# Mutations in a nanobody against a YtxH domain-containing protein

The target was a bacterial YtxH domain-containing protein.

Target sequence: MSTLDAYKDKLKAKYDQFTAQVREAGADARIESNSKYSDFQDKKNDFETAWNDFLNSSEDKGEEMKARAEAKYKEMEAKWHEMKSEM

Starting nanobody, numbered sequentially: QVQLVESGGGSVQPGGSLRLSCVVSGYTFSILAMGWFRQVPGKGLEWVSGISSNGRNTYYADSVKGRFTISQDNAKNTVYLQMNSLKPEDTAMYYCAAGYFLSRFPSTYQYWGKGTQVTVSS

Modelled complex:
């Protein structure tokens, strides 16, 4: 397994973990009235873009796309925790 | 439970227009990313278009770019696909799909509608 393939698996595992939290929270309509919700959605959108770029990347661009996706994931995760702390 | 219900399909002549709707119930709509897929019998699913959960980013397959427009209305829990300049090759069953992150890959979508038929013929 290449180093890039190992990183794709690791990031996928984080993605799946985070998705489970989002699934649970989205069943509660009060999430939309949280003051941090719009900021979270913006960072979620940024991560979605970077993640899809990484999944479709060639090996010669994979490290760049991985680094971008990881940075956006951290930003999204930070906004998620800010929002959840107010719920 | 989450339900996705498509509508707006039908038969049109080449060059015509249709607007598909997909109404989502049973979940917080604004957190869902939405996509449209289509399928011709005997062939696999083809990604058509996607919209991010906050509605700001829209994406299209090359085959529909410039002719189709995806949009959403959070107040109505609805995503739309405006299809202009329709061609016979656009004939397919159209499905809306919902997931937690935007993707062109069908396996990432958790919820699917039953589809609405679009037929373009002279």
């Amino acid at each position: 397994m290449s180093t890039l393939d190992a990183y794709k698996d690791k990031l996928k595992a984080k993605y799946d973990q985070f998705t489970a939290q989002v699934r649970e929270a989205g069943a509660d309509a009060r999430i939309e009235s949280n003051s941090k919700y719009s900021d979270f959605q913006d960072k979620k959108n940024d991560f979605e873009t970077a993640w899809n770029d990484f999944l479709n990347s060639s090996e010669d661009k994979g490290e760049e796309m991985k680094a971008r996706a990881e940075a956006k994931y951290k930003e999204m995760e930070a906004k998620w925790h800010e929002m959840k702390s107010e719920m | 439970q989450v339900q996705l219900v498509e509508s707006g399909g039908g038969s049109v002549q080449p060059g015509g227009s249709l607007r598909l709707s997909c109404v989502v119930s049973g979940y917080t709509f604004s957190i869902l990313a939405m996509g449209w897929f289509r399928q011709v019998p005997g062939k696999g699913l083809e990604w058509v278009s996607g919209i991010s959960s906050n509605g700001r980013n829209t994406y299209y397959a090359d085959s529909v770019k410039g002719r189709f427009t995806i949009s959403q209305d959070n107040a109505k829990n609805t995503v739309y696909l405006q299809m202009n300049s329709l061609k016979p090759e656009d004939t397919a069953m159209y499905y809306c799909a919902a997931g937690y992150f935007l993707s062109r890959f069908p396996s990432t979508y958790q919820y699917w509608g039953k589809g609405t038929q679009v037929t373009v013929s002279s």

All structures and effects on binding were computational predictions, not measurements.

## L102K

Relative to the starting design, L102K greatly weakened the predicted association. In CDR3, L102 had packed against target E48 and hydrogen-bonded through its backbone to target E48 and N52. Despite the nearby acid, the lysine mutant had no reliable pose to explain the loss.

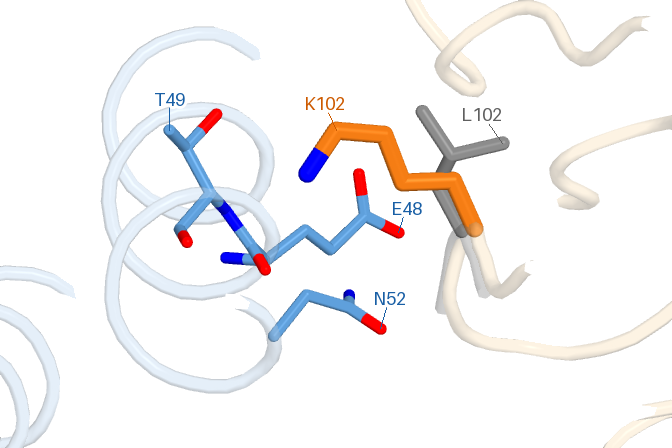
L102K overlaid on the earlier pose near target E48, T49 and N52, with the old side chain gray, the new one orange and target residues blue. These views use one predicted model apiece and draw its polar contacts as dashes; a bond that most other predictions lack is treated as absent in the text.

## S53Q/Y100S

Incorporating S53Q/Y100S sharply reduced predicted affinity. S53 in CDR2 had hydrogen-bonded to target K44, while Y100 in CDR3 had packed against target T19, V22 and R23. Serine would cover little of that surface, but the pose was uncertain and neither mutation was tested alone.

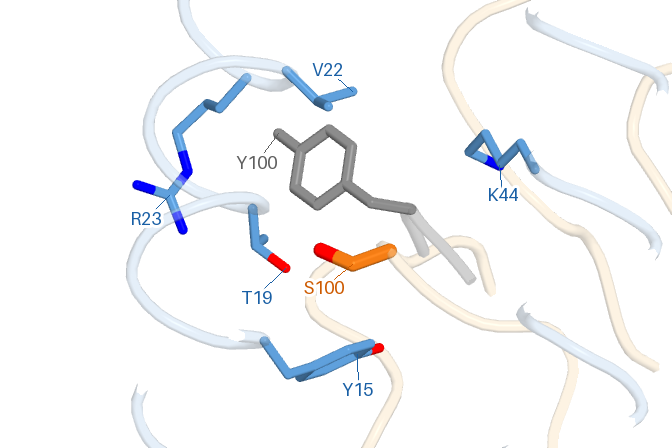
Y100S overlaid on the earlier pose near target T19, V22, R23 and K44.

## Y27F/Y111L

Y27F/Y111L probably left the binder attached less tightly, according to the prediction. Y27 in CDR1 had hydrogen-bonded to the backbone of target V22 and R23, whereas Y111 in CDR3 only grazed R23. Removing the Y27 hydroxyl was a plausible cause, although no dependable pose emerged.

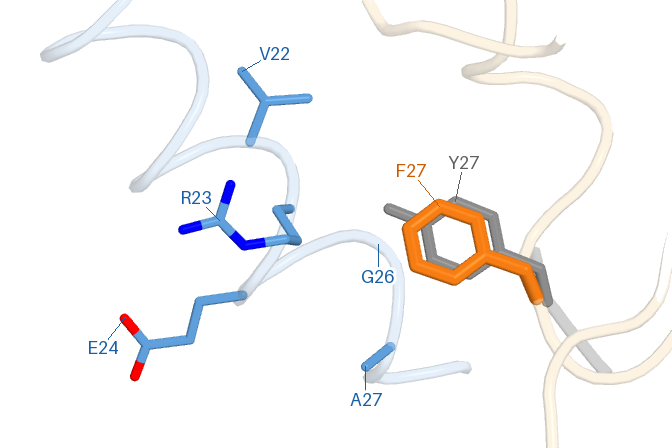
Y27F beside target V22, R23, G26 and A27.

## N54D/R56N

The N54D/R56N mutant was predicted to engage the target less strongly than the starting design, and its placement was uncertain. In CDR2, N54 had hydrogen-bonded to target D42 and R56 had formed a salt bridge with it. Together the mutations made the loop more negative, presumably a poor match for that acid.

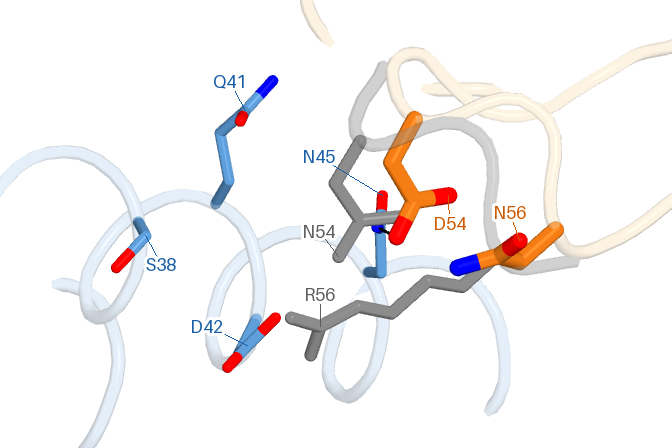
N54D/R56N beside target Q41, D42 and N45.

## I31L/T108Y

I31L/T108Y pushed predicted binding upward, and this mutant became the working design. In CDR1, leucine kept the isoleucine's packing against target V22 and extended it to Y37, F40 and K44. In CDR3, T108 had lacked a stable contact, whereas tyrosine reached target K12, W51 and L55. The added packing, from either or both mutations, apparently outweighed losses that included the binder R56 salt bridge.

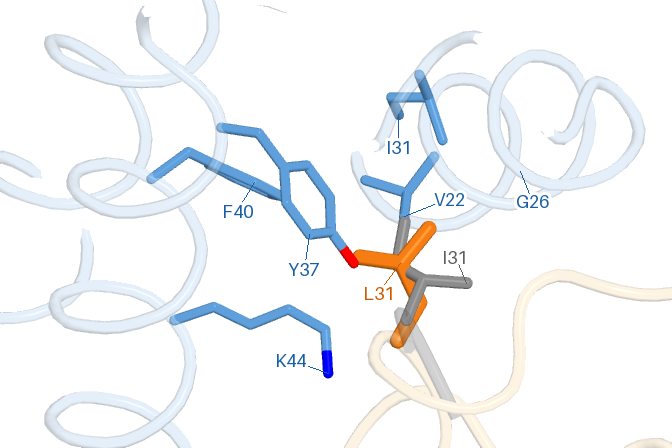
I31L beside target V22, Y37, F40 and K44.

## S30Y

Relative to the working design, S30Y greatly weakened the modelled association. The CDR1 serine had hydrogen-bonded to target E32 and Y37, and through its backbone to Q41. No credible pose was found, suggesting that a ring was too bulky for this polar site.

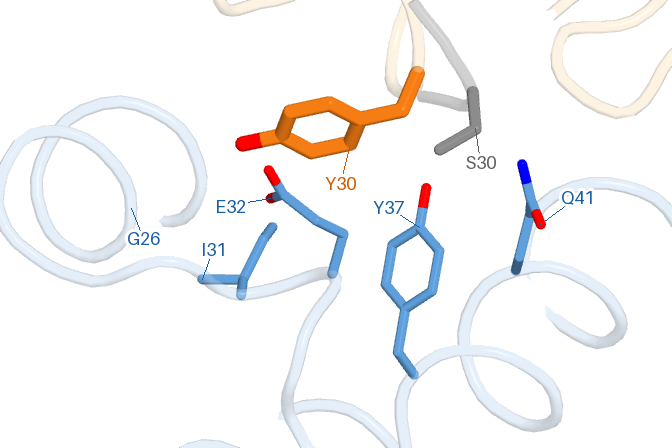
S30Y beside target E32, Y37 and Q41.

## Y100M

Incorporating Y100M raised predicted affinity, and it was carried forward. Methionine preserved the tyrosine's packing against target T19 and R23 and its backbone hydrogen bond to K44, while regaining contact with V22. Binder Q110 and Y111 also settled against target R23. A flexible, nonpolar chain may have fitted this helical surface better than a rigid ring.

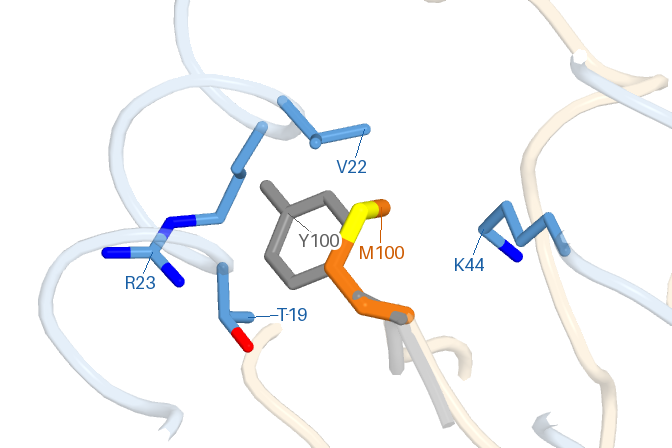
Y100M beside target T19, V22, R23 and K44.

## F101I

F101I probably left binding about as tight as predicted for the working design, and it was not retained. In CDR3, F101 had packed against target T19, K44, F47, E48 and M76. Isoleucine kept T19 and F47 and picked up W51, which may have compensated for the rest.

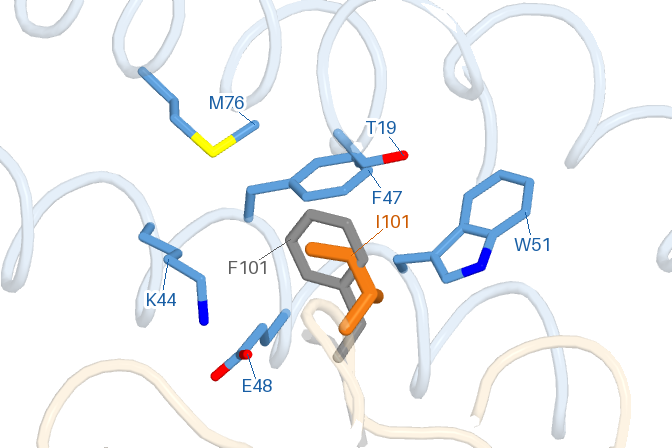
F101I beside target T19, F47, W51 and M76.

## M100Y/Q110E

The M100Y/Q110E mutant was predicted to engage the target less strongly than the working design. Tyrosine contacted the same residues as methionine. In CDR3, E110 replaced the glutamine's packing on target R23 with a salt bridge, and binder Y111 lost its contact there. The new charge pair evidently did not offset the return to tyrosine, though its own effect was not isolated.

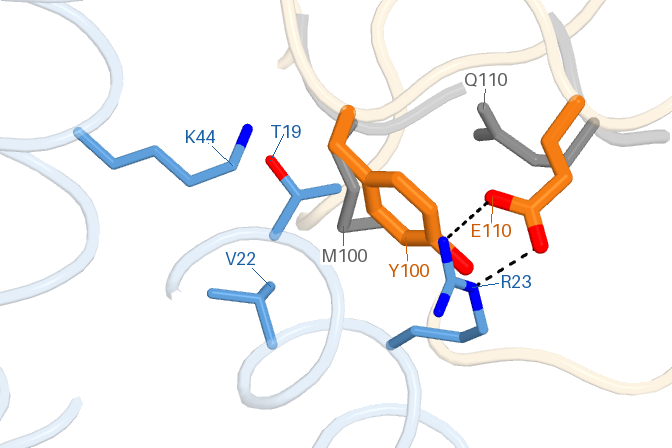
M100Y/Q110E beside target T19, V22, R23 and K44.

## S30Y in the I31L/Y100M/T108Y background

Here S30Y drove predicted binding steeply downward. Serine had still hydrogen-bonded to target E32 and Y37, and tyrosine again gave no trustworthy pose, consistent with a site that needs a small polar group.

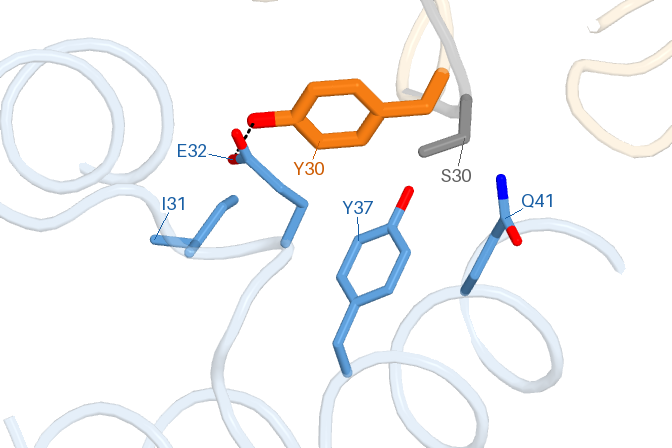
S30Y beside target I31, E32, Y37 and Q41.

## F101E

Relative to the working design, F101E left the predicted association essentially unchanged and was not adopted. Glutamate gave up the phenylalanine's contacts, packed against target W51 and lay near the like-charged D16. The contacts did not explain this tolerance.

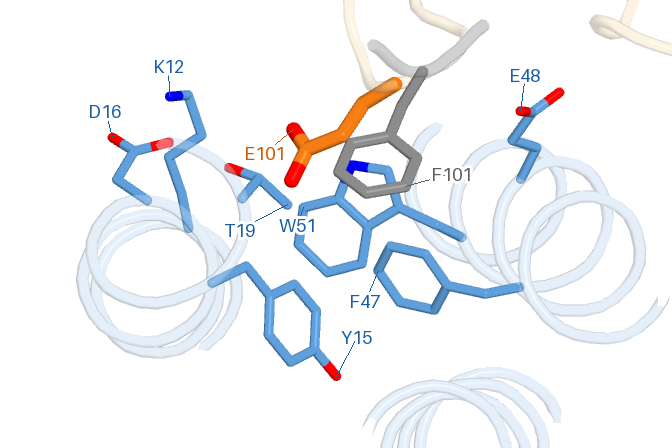
F101E beside target D16, F47, E48 and W51.

## M100N

Incorporating M100N sharply lowered predicted affinity. Asparagine hydrogen-bonded to target D16, T19 and R23 but lost the methionine's packing on V22 and R23 and its backbone bond to K44. Binder T28 also separated from target G26. The short polar side chain seemed to shift the binder, and its new bonds did not compensate.

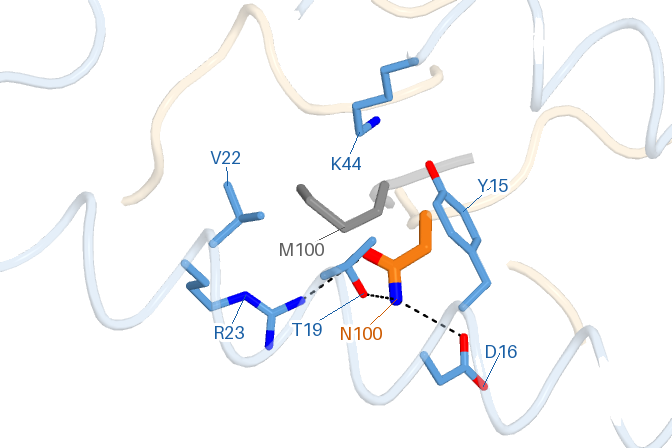
M100N beside target D16, T19, V22, R23 and K44.

## Y59W/Y108F

Y59W/Y108F probably loosened binding, according to the model. In CDR2, tryptophan packed against target T49 and N52, which Y59 had only brushed. F108 kept the tyrosine's packing on target K12 and W51 but lost the L55 contact and the hydrogen bond to W51. The missing hydroxyl may have mattered, but the mutations were not separated.

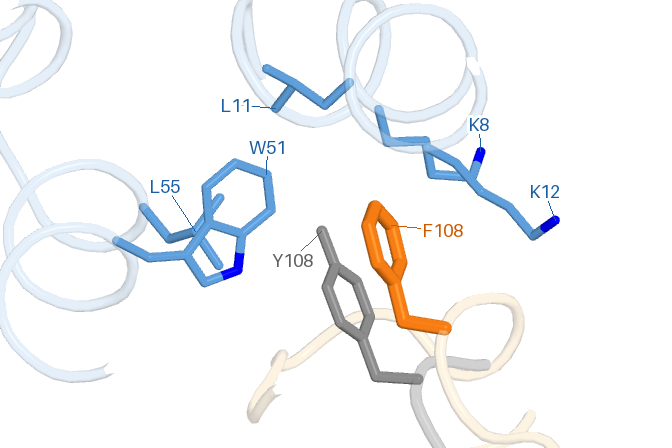
Y108F beside target K12, W51 and L55.

## L102K in the I31L/Y100M/T108Y background

This L102K mutant was predicted to engage the target less strongly than the working design. Lysine packed against target N52, as leucine had, and added a backbone hydrogen bond to it, but formed no salt bridge with E48. Binder N57 lost its hydrogen bond to target T49. The long, charged chain appeared to offer no advantage here.

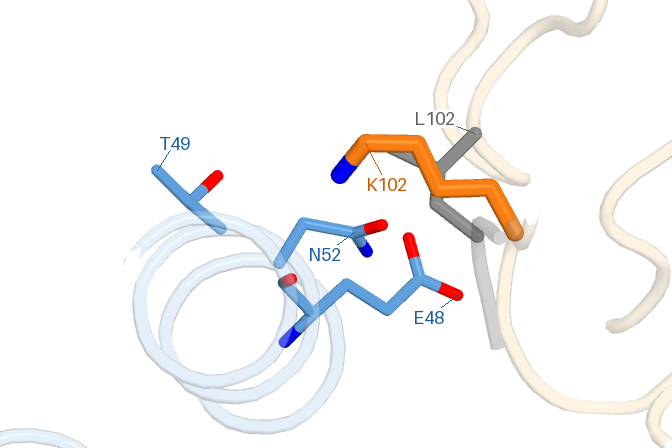
L102K beside target E48, T49 and N52.

## L102A

L102A moved predicted binding upward and joined the working design. Alanine gave up the leucine's packing on target N52, while its backbone hydrogen-bonded to both E48 and N52. Binder Y59 gained packing on target E48, although binder S53 lost its bonds there. A small side chain plausibly let the CDR3 backbone sit better against the helix.

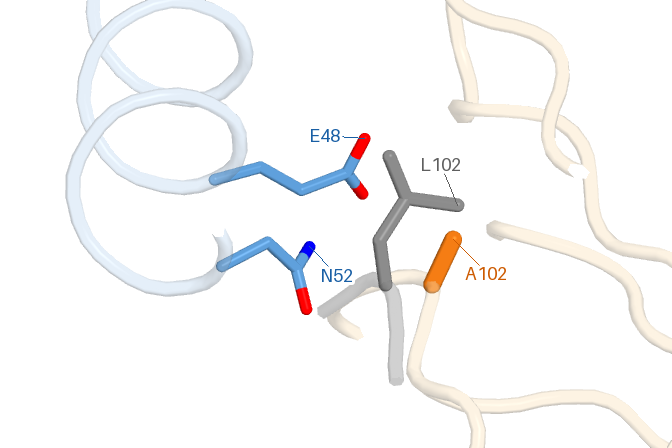
L102A beside target E48 and N52.

## Y108D

Relative to the working design, Y108D weakened the predicted association. Aspartate traded the tyrosine's packing on target K12 for a salt bridge, lost the hydrogen bond to W51 and approached the like-charged D16. Charge pairing appeared to be a poor substitute for the ring and its hydroxyl.

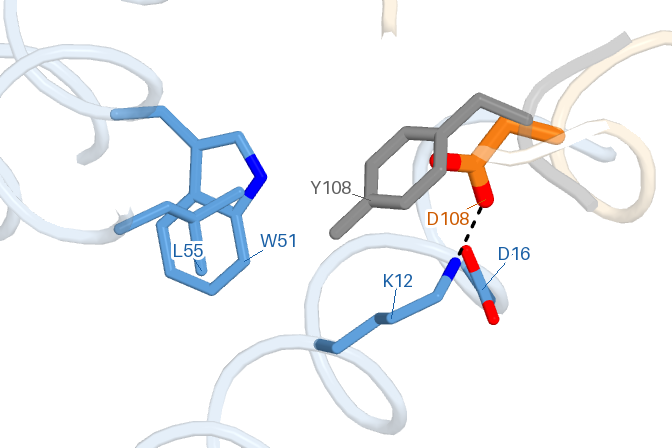
Y108D beside target K12, D16, W51 and L55.

## Final design and target preferences

The best design carried I31L/Y100M/L102A/T108Y. It had a confidently modelled interface and was predicted to bind far better than the starting nanobody.

Final sequence: QVQLVESGGGSVQPGGSLRLSCVVSGYTFSLLAMGWFRQVPGKGLEWVSGISSNGRNTYYADSVKGRFTISQDNAKNTVYLQMNSLKPEDTAMYYCAAGMFASRFPSYYQYWGKGTQVTVSS

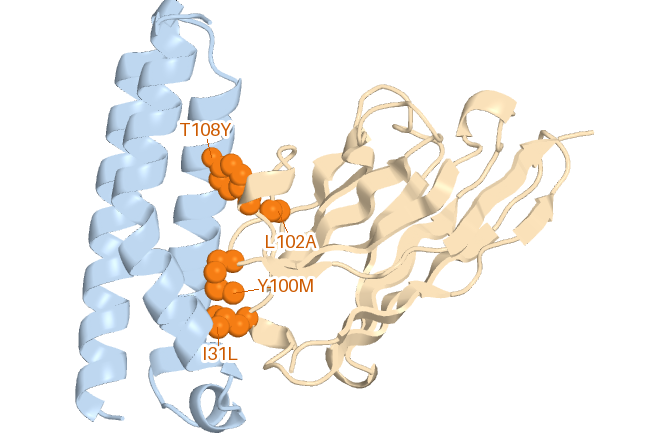
The final complex, with the target pale blue, the binder pale orange and the I31L/Y100M/L102A/T108Y side chains as orange spheres.

The predictions favored flexible, nonpolar methionine at binder position 100, against target T19, V22 and R23, and small alanine at 102, with its backbone bonded to target E48 and N52. They favored leucine at 31, against target V22 and K44, together with tyrosine at 108, against target K12 and W51. Position 30 was best left as serine, bonded to target E32 and Y37. Position 101 made extensive contacts but tolerated both isoleucine and glutamate.

On evidence from paired mutations only, the predictions also favored keeping binder Y27 against the target R23 backbone and the N54/R56 pair near target D42. They disfavored a ring at 30, a short polar residue at 100, lysine at 102 and aspartate at 108, and neither mutant that introduced a residue forming a new salt bridge improved predicted binding.